The target is a HEPN domain-containing protein from Bradyrhizobium.

Target sequence: MHVDKLAWAIGLLDGARRLASTAQTTSEIGMSFFLLLGFSVENALKAHLEKKGEPPGKWERSHDLTDLFDKASARGLAPMDGVEAFVRALSPYHKDFVFRYPEKAGTVDLFKPASSIDATNELCAAVFQHFDPAEIQASAAAQGVKP

Starting minibinder sequence: SLFDRAHAVLRRIASQVASVEDAALRRRVRAFIRRIFNFGLRILRRGGPDSEEEEREFREYEREGKRLLREIREDRRRQRQ

This is the structural model for those sequences.
């Protein structure tokens, strides 16, 4: 369900925040960190597309964040320049799974962790606003959040 | 509920962020969006009844949101002049 994708995106963002709060070395933590943020962005954008009725297609299996963002923008995702800039910058690395290759560890230094968290947070908020509070609460209850 | 009310505040503010021309105001609005969203998540995740402390915290967000909406209207008015 698309509301569950949003919940996954938020959970991945939370994982990235926790990782950043415990970081001892930037290079190793940074790769895991940006893998989490990349999939957070991907799931948030897909949740938006599903919520807004985007016809099934190649985007459902896509890791191309730029393409997903462009499609989401066409479906009413509010433009936020900082978020757009981050998503477009992250997309080549996320799309090609660069962050999982040890020899590419230096590429994590191209992104500031705090501003990356802020951009992802804002994206999740921008998507979140289009979901009904009741469906969000139902998703959380189904996932075992205490009554 | 506090969650429903926080969601409503978020929706009202987030729908207007793109129209803000003043850079300092836009930064403040974006920061507020992050804070109210994170507050809503906190309420959602704790799963129990709303508390007086949470209600007081929300009222502070609500007042800030109203101030920001007034400033956004003023910014929009300046754009038309």
């Amino acid at each position: 369900m698309h509301v569950d994708k949003l919940a996954w995106a938020i959970g991945l963002l939370d994982g990235a925040r926790r990782l950043a709060s415990t970081a001892q070395t930037t290079s190793e933590i940074g790769m895991s960190f940006f893998l989490l943020l990349g999939f957070s962005v991907e799931n948030a954008l897909k949740a938006h597309l599903e919520k807004k009725g985007e016809p099934p297609g190649k985007w459902e299996r896509s890791h191309d964040l730029t393409d997903l963002f462009d499609k989401a923008s066409a479906r009413g995702l509010a433009p936020m320049d900082g978020v757009e800039a981050f998503v477009r910058a992250l997309s080549p690395y996320h799309k090609d799974f660069v962050f999982r290759y040890p020899e590419k560890a230096g590429t994590v230094d191209l992104f500031k962790p705090a501003s990356s968290i802020d951009a992802t947070n804002e994206l999740c908020a921008a998507v979140f606003q289009h979901f009904d509070p009741a469906e969000i609460q139902a998703s959380a209850a189904a996932q075992g959040v205490k009554p | 509920s506090l969650f429903d009310r926080a969601h409503a505040v978020l929706r009202r503010i987030a729908s207007q962020v793109a129209s803000v021309e003043d850079a300092a105001l836009r930064r403040r609005v974006r920061a507020f969006i992050r804070r109210i969203f994170n507050f809503g998540l906190r309420i959602l995740r704790r799963g129990g009844p709303d508390s007086e402390e949470e209600e007081r915290e929300f009222r502070e967000y609500e007042r800030e949101g109203k101030r920001l909406l007034r400033e956004i209207r003023e910014d929009r008015r300046r754009q038309r002049q």

All structures and effects on binding described here are computed predictions, not measurements.

## Trial 1: A14S

Binder A14, in the first helix, only grazes target A78 and Q129. What does A14S do?

Predicted affinity is essentially unchanged, and the starting design remains the incumbent. The serine rests against Q129, but a hydroxyl probably adds too little surface to matter.

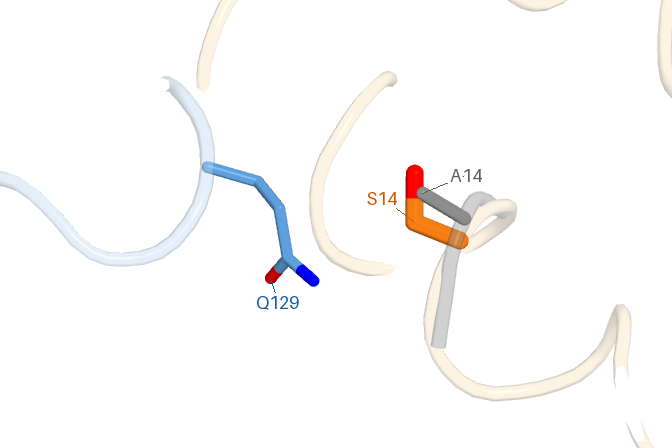
A14S beside target Q129, with the old side chain gray, the new one orange and the target blue. The close-ups each come from a single predicted structure, whose polar contacts are dashed; the text goes by what most predictions agree on, which may be fewer bonds.

## Trial 2: D4L

Binder D4, early in the first helix, lies just within reach of target P133 and Q137. How does D4L fare?

Predicted affinity falls, so the edit is dropped. Leucine meets P133, but binder H7 loses a hydrogen bond to the backbone of target F128, and binder V17 and N38 also lose contacts. A hydrophobic group at this edge may not repay the disturbance.

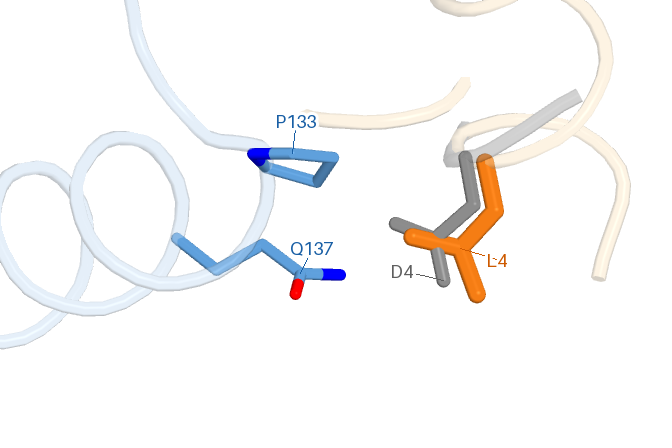
D4L with target P133 and Q137.

## Trial 3: L10Q and N38D

Binder L10 lies against target F128, while binder N38, in the second helix, hydrogen-bonds to target R17. What follows from L10Q with N38D?

The pair lowers predicted affinity and is discarded. Binder Q10 hydrogen-bonds to the backbone of target A125, and binder D38 forms a salt bridge with target R17 and a hydrogen bond with N121. These gains may not cover the lost hydrophobic contact with F128, though the edits cannot be judged separately.

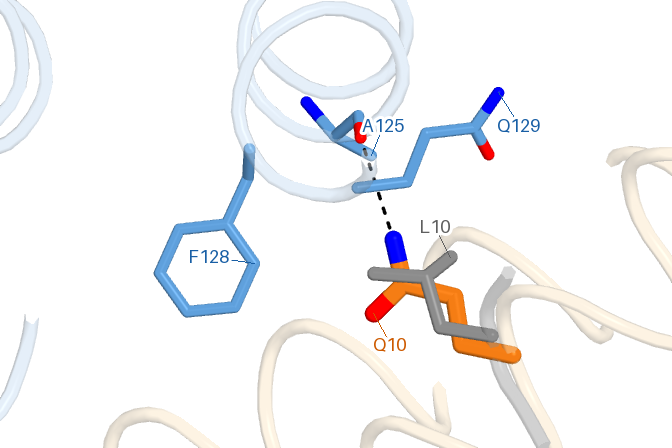
L10Q with target A125, F128 and Q129.

## Trial 4: F3V

Binder F3 nestles among target F128, P133, I136 and Q137. What happens with F3V?

Predicted affinity falls sharply, and the incumbent stays. Valine reaches only P133. This largely hydrophobic patch appears to need a side chain with the reach and shape of phenylalanine.

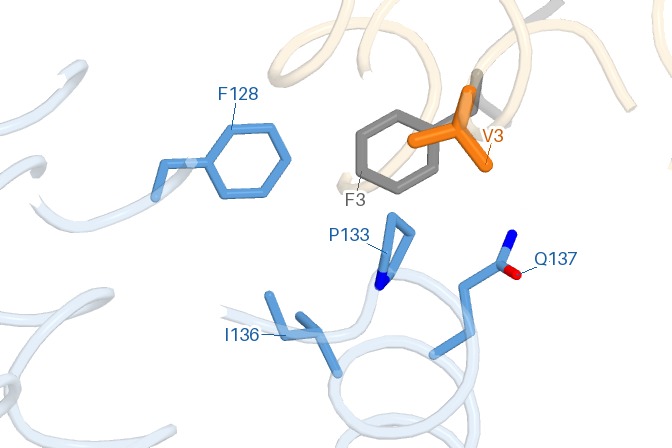
F3V with target F128, P133, I136 and Q137.

## Trial 5: R30K and L44I

In the binder's second helix, R30 forms a salt bridge with target E122, and L44 touches target I136, Q137 and A140. What do R30K and L44I do together?

A large fall in predicted affinity rules them out. Both new residues keep the same partners, so their own contacts do not explain it. Isoleucine's branching near the backbone might suit the helix less well, but neither edit is tested alone.

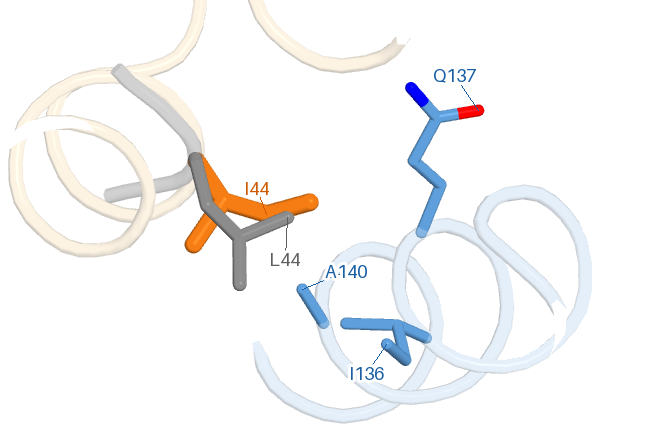
L44I with target I136, Q137 and A140.

## Trial 6: F3M and R34Q

Binder F3 covers the patch around target F128, and binder R34 forms salt bridges with target D118 and E122 while touching N121. How do F3M and R34Q compare with the incumbent?

Predicted affinity falls, and neither is kept. Methionine holds P133 and Q137 but lets go of F128 and I136. Glutamine hydrogen-bonds to N121 but has no charge to pair with the two acids. Either loss could account for the result.

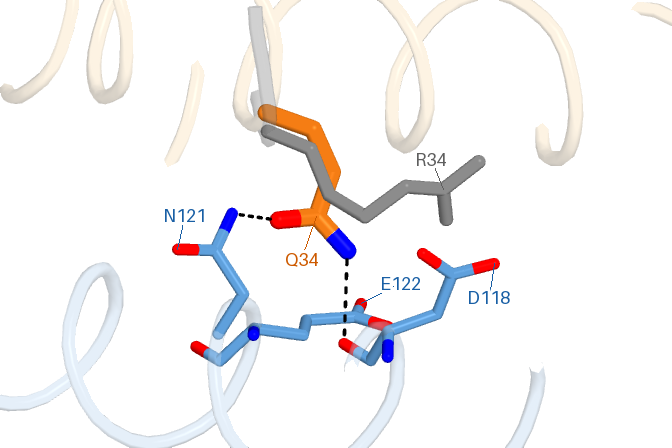
R34Q with target D118, N121 and E122.

## Trial 7: A18W and R45M

Binder A18 sits against P79 in a target loop, and binder R45 forms a salt bridge with target D14. What comes of A18W with R45M?

The variant is set aside, as predicted affinity falls steeply. Tryptophan adds contact with target A78, while methionine finds no lasting partner. The missing salt bridge is a plausible cause, as is the bulk of tryptophan beside the loop.

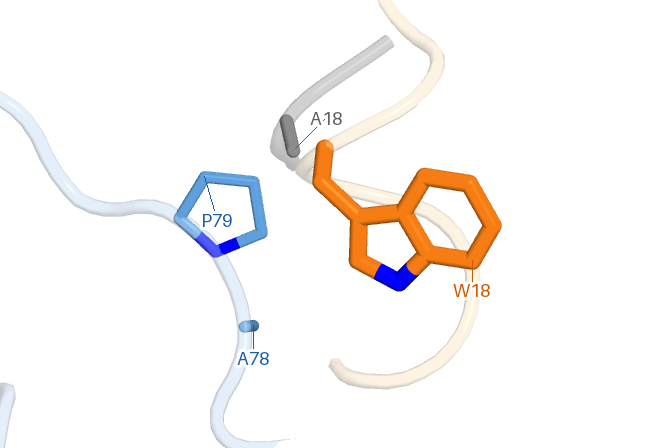
A18W with target A78 and P79.

## Trial 8: H7F and F58Y

Binder H7 hydrogen-bonds to the backbone of target F128 and F131 and also touches Q129 and P133. Binder F58, in the third helix, has no regular contact with the target. What is the effect of H7F with F58Y?

Predicted affinity falls a long way, leaving the incumbent in place. Phenylalanine at binder position 7 still lies against F128, Q129 and P133, but its ring has no nitrogen for hydrogen bonding. That is the likelier cause, although binder Y58, which stays off the target, could affect the fold.

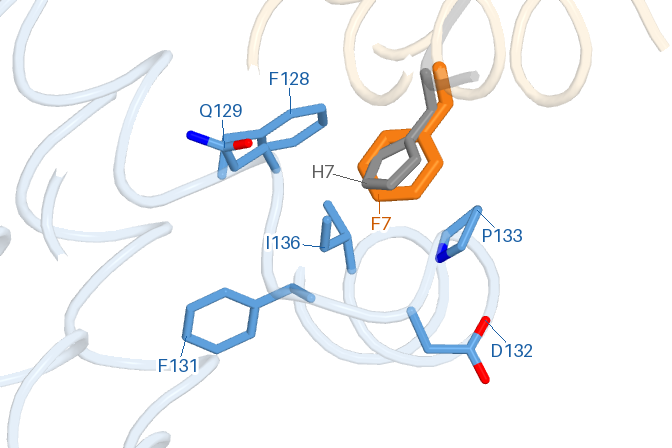
H7F with target F128, Q129, F131, D132, P133 and I136.

## Trial 9: L10E

Binder L10 rests on the ring of target F128. What does L10E do on its own?

It brings a large fall in predicted affinity and is rejected. The binder can no longer be placed reliably on the target. Burying a charge beside an aromatic ring is probably costly, in line with the fall when this position held polar glutamine.

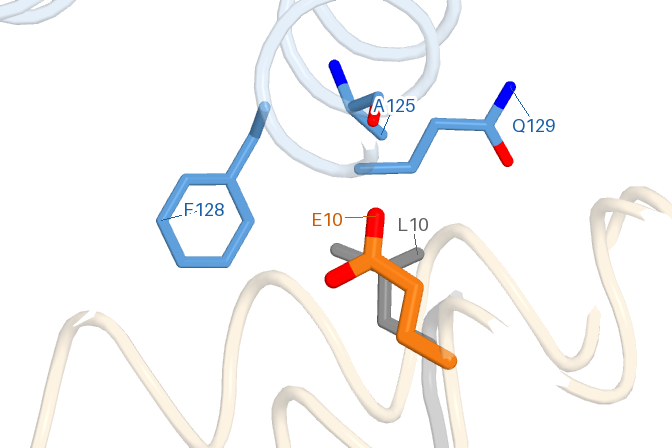
L10E with target A125, F128 and Q129.

## Trial 10: F3Y and R30N

Binder F3 contacts target F128, P133, I136 and Q137, and binder R30 pairs with target E122. How do F3Y and R30N fare?

Predicted affinity falls heavily, and both are dropped. The modelled complex is too uncertain to read contacts from. The patch may not accommodate tyrosine's hydroxyl, or asparagine, a poor helix former, may be responsible.

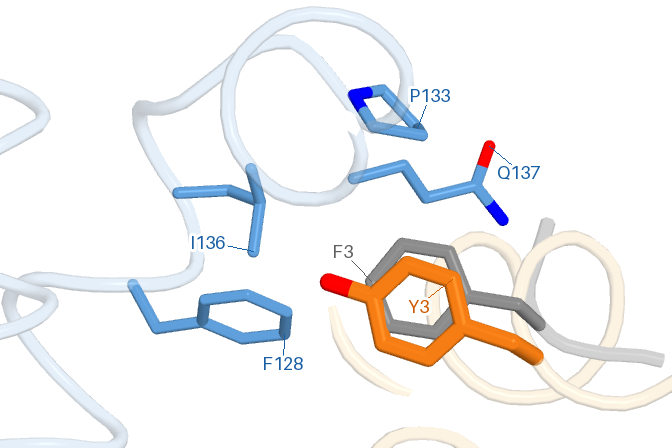
F3Y with target F128, P133, I136 and Q137.

## Trial 11: V17Y and R30S

Binder V17 touches M80 in a target loop, and binder R30 has its salt bridge with target E122. What happens with V17Y and R30S?

Predicted affinity rises, and this variant becomes the incumbent. Tyrosine keeps the M80 contact and hydrogen-bonds to both the side chain and backbone of target D81. Binder S30 and I33 now touch M80 too. The ring and hydroxyl seem well matched to a loop with adjacent hydrophobic and acidic residues, and the small serine may make room for M80. The credit belongs to the pair, which shows that the salt bridge at position 30 can be given up.

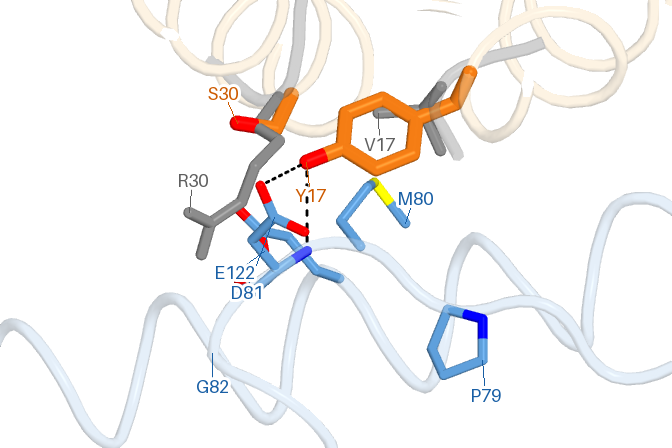
V17Y and R30S with target P79, M80, D81, G82 and E122.

## Trial 12: A14I

In the new incumbent, binder A14 just brushes target Q129. What does A14I do?

Predicted affinity goes up, and the edit joins V17Y and R30S in the incumbent. Isoleucine spans target M80, A125 and Q129, while binder H7, L10 and R11 gain contact with Q129. It probably fills a gap between the target's loop and helix that alanine, and earlier serine, are too small to fill.

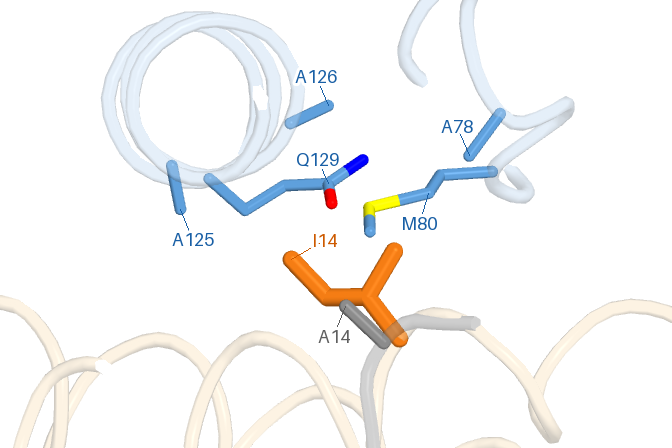
A14I with target A78, M80, A125, A126 and Q129.

## Trial 13: D4Q

Binder D4 still makes only glancing contact with target P133 and Q137. How does D4Q fare?

Predicted affinity holds about level, so D4 stays. Glutamine touches P133, as leucine did, again without benefit. This edge position seems to tolerate a polar replacement but offer little to gain.

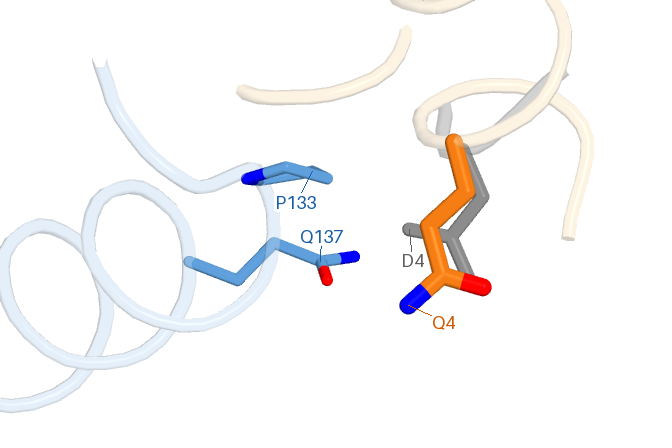
D4Q with target P133 and Q137.

## Trial 14: D4Y and R11F

Binder D4 skims target P133 and Q137, while binder R11 lies along target Q129 and hydrogen-bonds to its backbone. What follows from D4Y with R11F?

Predicted affinity falls sharply, and the incumbent stands. No dependable binding arrangement emerges. Phenylalanine cannot supply arginine's hydrogen bond, and tyrosine may be as unsuitable at position 4 as leucine, but their effects cannot be separated.

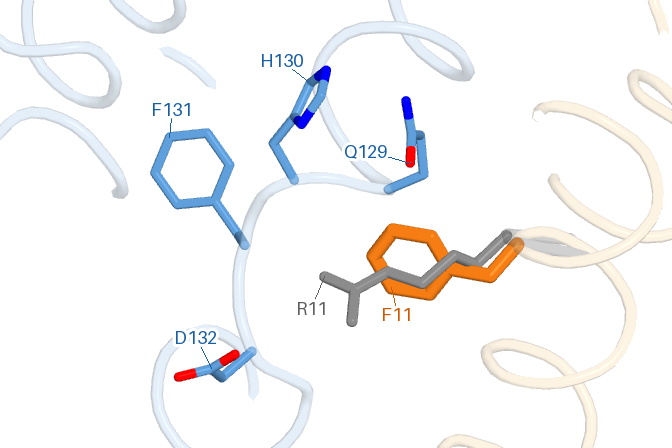
R11F, laid onto the earlier design's pose, with target Q129, H130, F131 and D132.

## Trial 15: L10F and F37Y

Binder L10 touches target F128 and Q129, and binder F37 sits against target I10, C124, A125 and F128. What do L10F and F37Y do together?

Neither is kept, because predicted affinity falls by a wide margin. The binder's position on the target becomes uncertain. Both edits enlarge side chains that meet F128, so crowding is a reasonable guess.

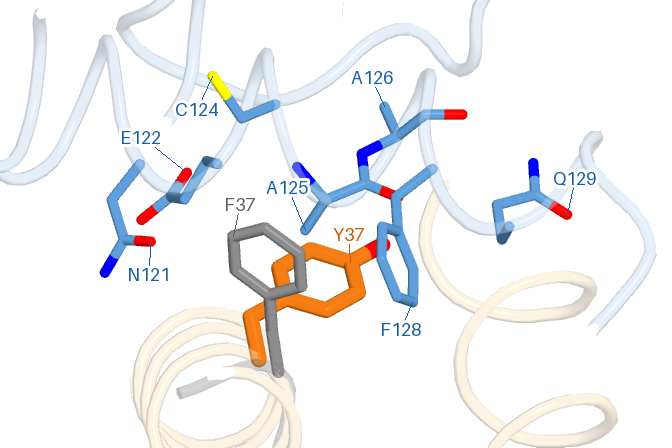
F37Y, laid onto the earlier design's pose, with target N121, E122, C124, A125, A126, F128 and Q129.

## Trial 16: S30K and F37Y

In the incumbent's current model, binder S30 hydrogen-bonds to target E122, and binder F37 occupies the hydrophobic surface around target I10 and F128. What comes of S30K with F37Y?

The fall in predicted affinity is large, and the pair is discarded. Lysine forms a salt bridge with E122 and touches target M80, which binder I14 no longer contacts. Tyrosine trades target I10 for N121. Lysine may intrude on the packing around M80, or the hydroxyl may suit the hydrophobic surface poorly. Each substitution has now appeared in two large falls, but never alone.

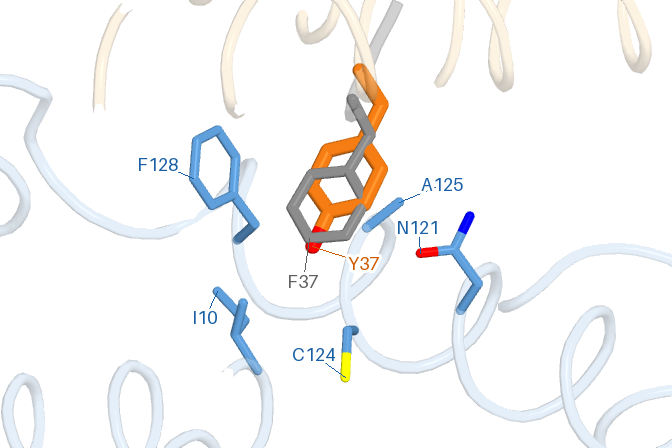
F37Y with target I10, N121, C124, A125 and F128.

## What this target wants

The best design carries A14I, V17Y and R30S, and its predicted affinity is far above that of the start.

Final sequence: SLFDRAHAVLRRIISQYASVEDAALRRRVSAFIRRIFNFGLRILRRGGPDSEEEEREFREYEREGKRLLREIREDRRRQRQ

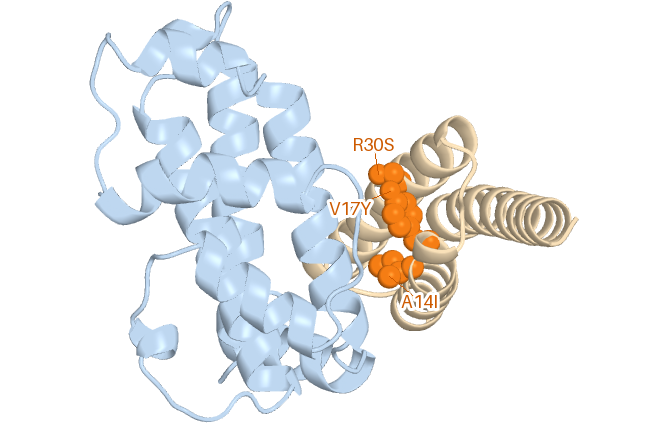
The final complex, with the target pale blue, the binder pale orange and the side chains that differ from the start as orange spheres.

The predictions favor closely fitting hydrophobic side chains on the surface around target F128: binder F3, L10 and F37, flanked by L41 on target I10 and L44 on target I136. Binder H7 and R11 add hydrogen bonds to the target backbone beside it.

The predicted gains come at the target's P79–D81 loop. There the models favor a larger hydrophobic residue, isoleucine, at binder position 14, and tyrosine at 17 together with a small serine at 30. Positive charges at binder R26, R34 and R45 complete the interface, pairing with target D81, with D118 and E122, and with D14, respectively.

The clearest things the predictions disfavor are shrinking binder F3 to valine, putting a negative charge at position 10 and placing leucine at position 4. Less certainly, since the edits came in pairs, they argue against tyrosine at 3 or 37, lysine at 30, isoleucine at 44, tryptophan at 18, and removing the hydrogen bonds or charges of binder H7, R11, R34 and R45.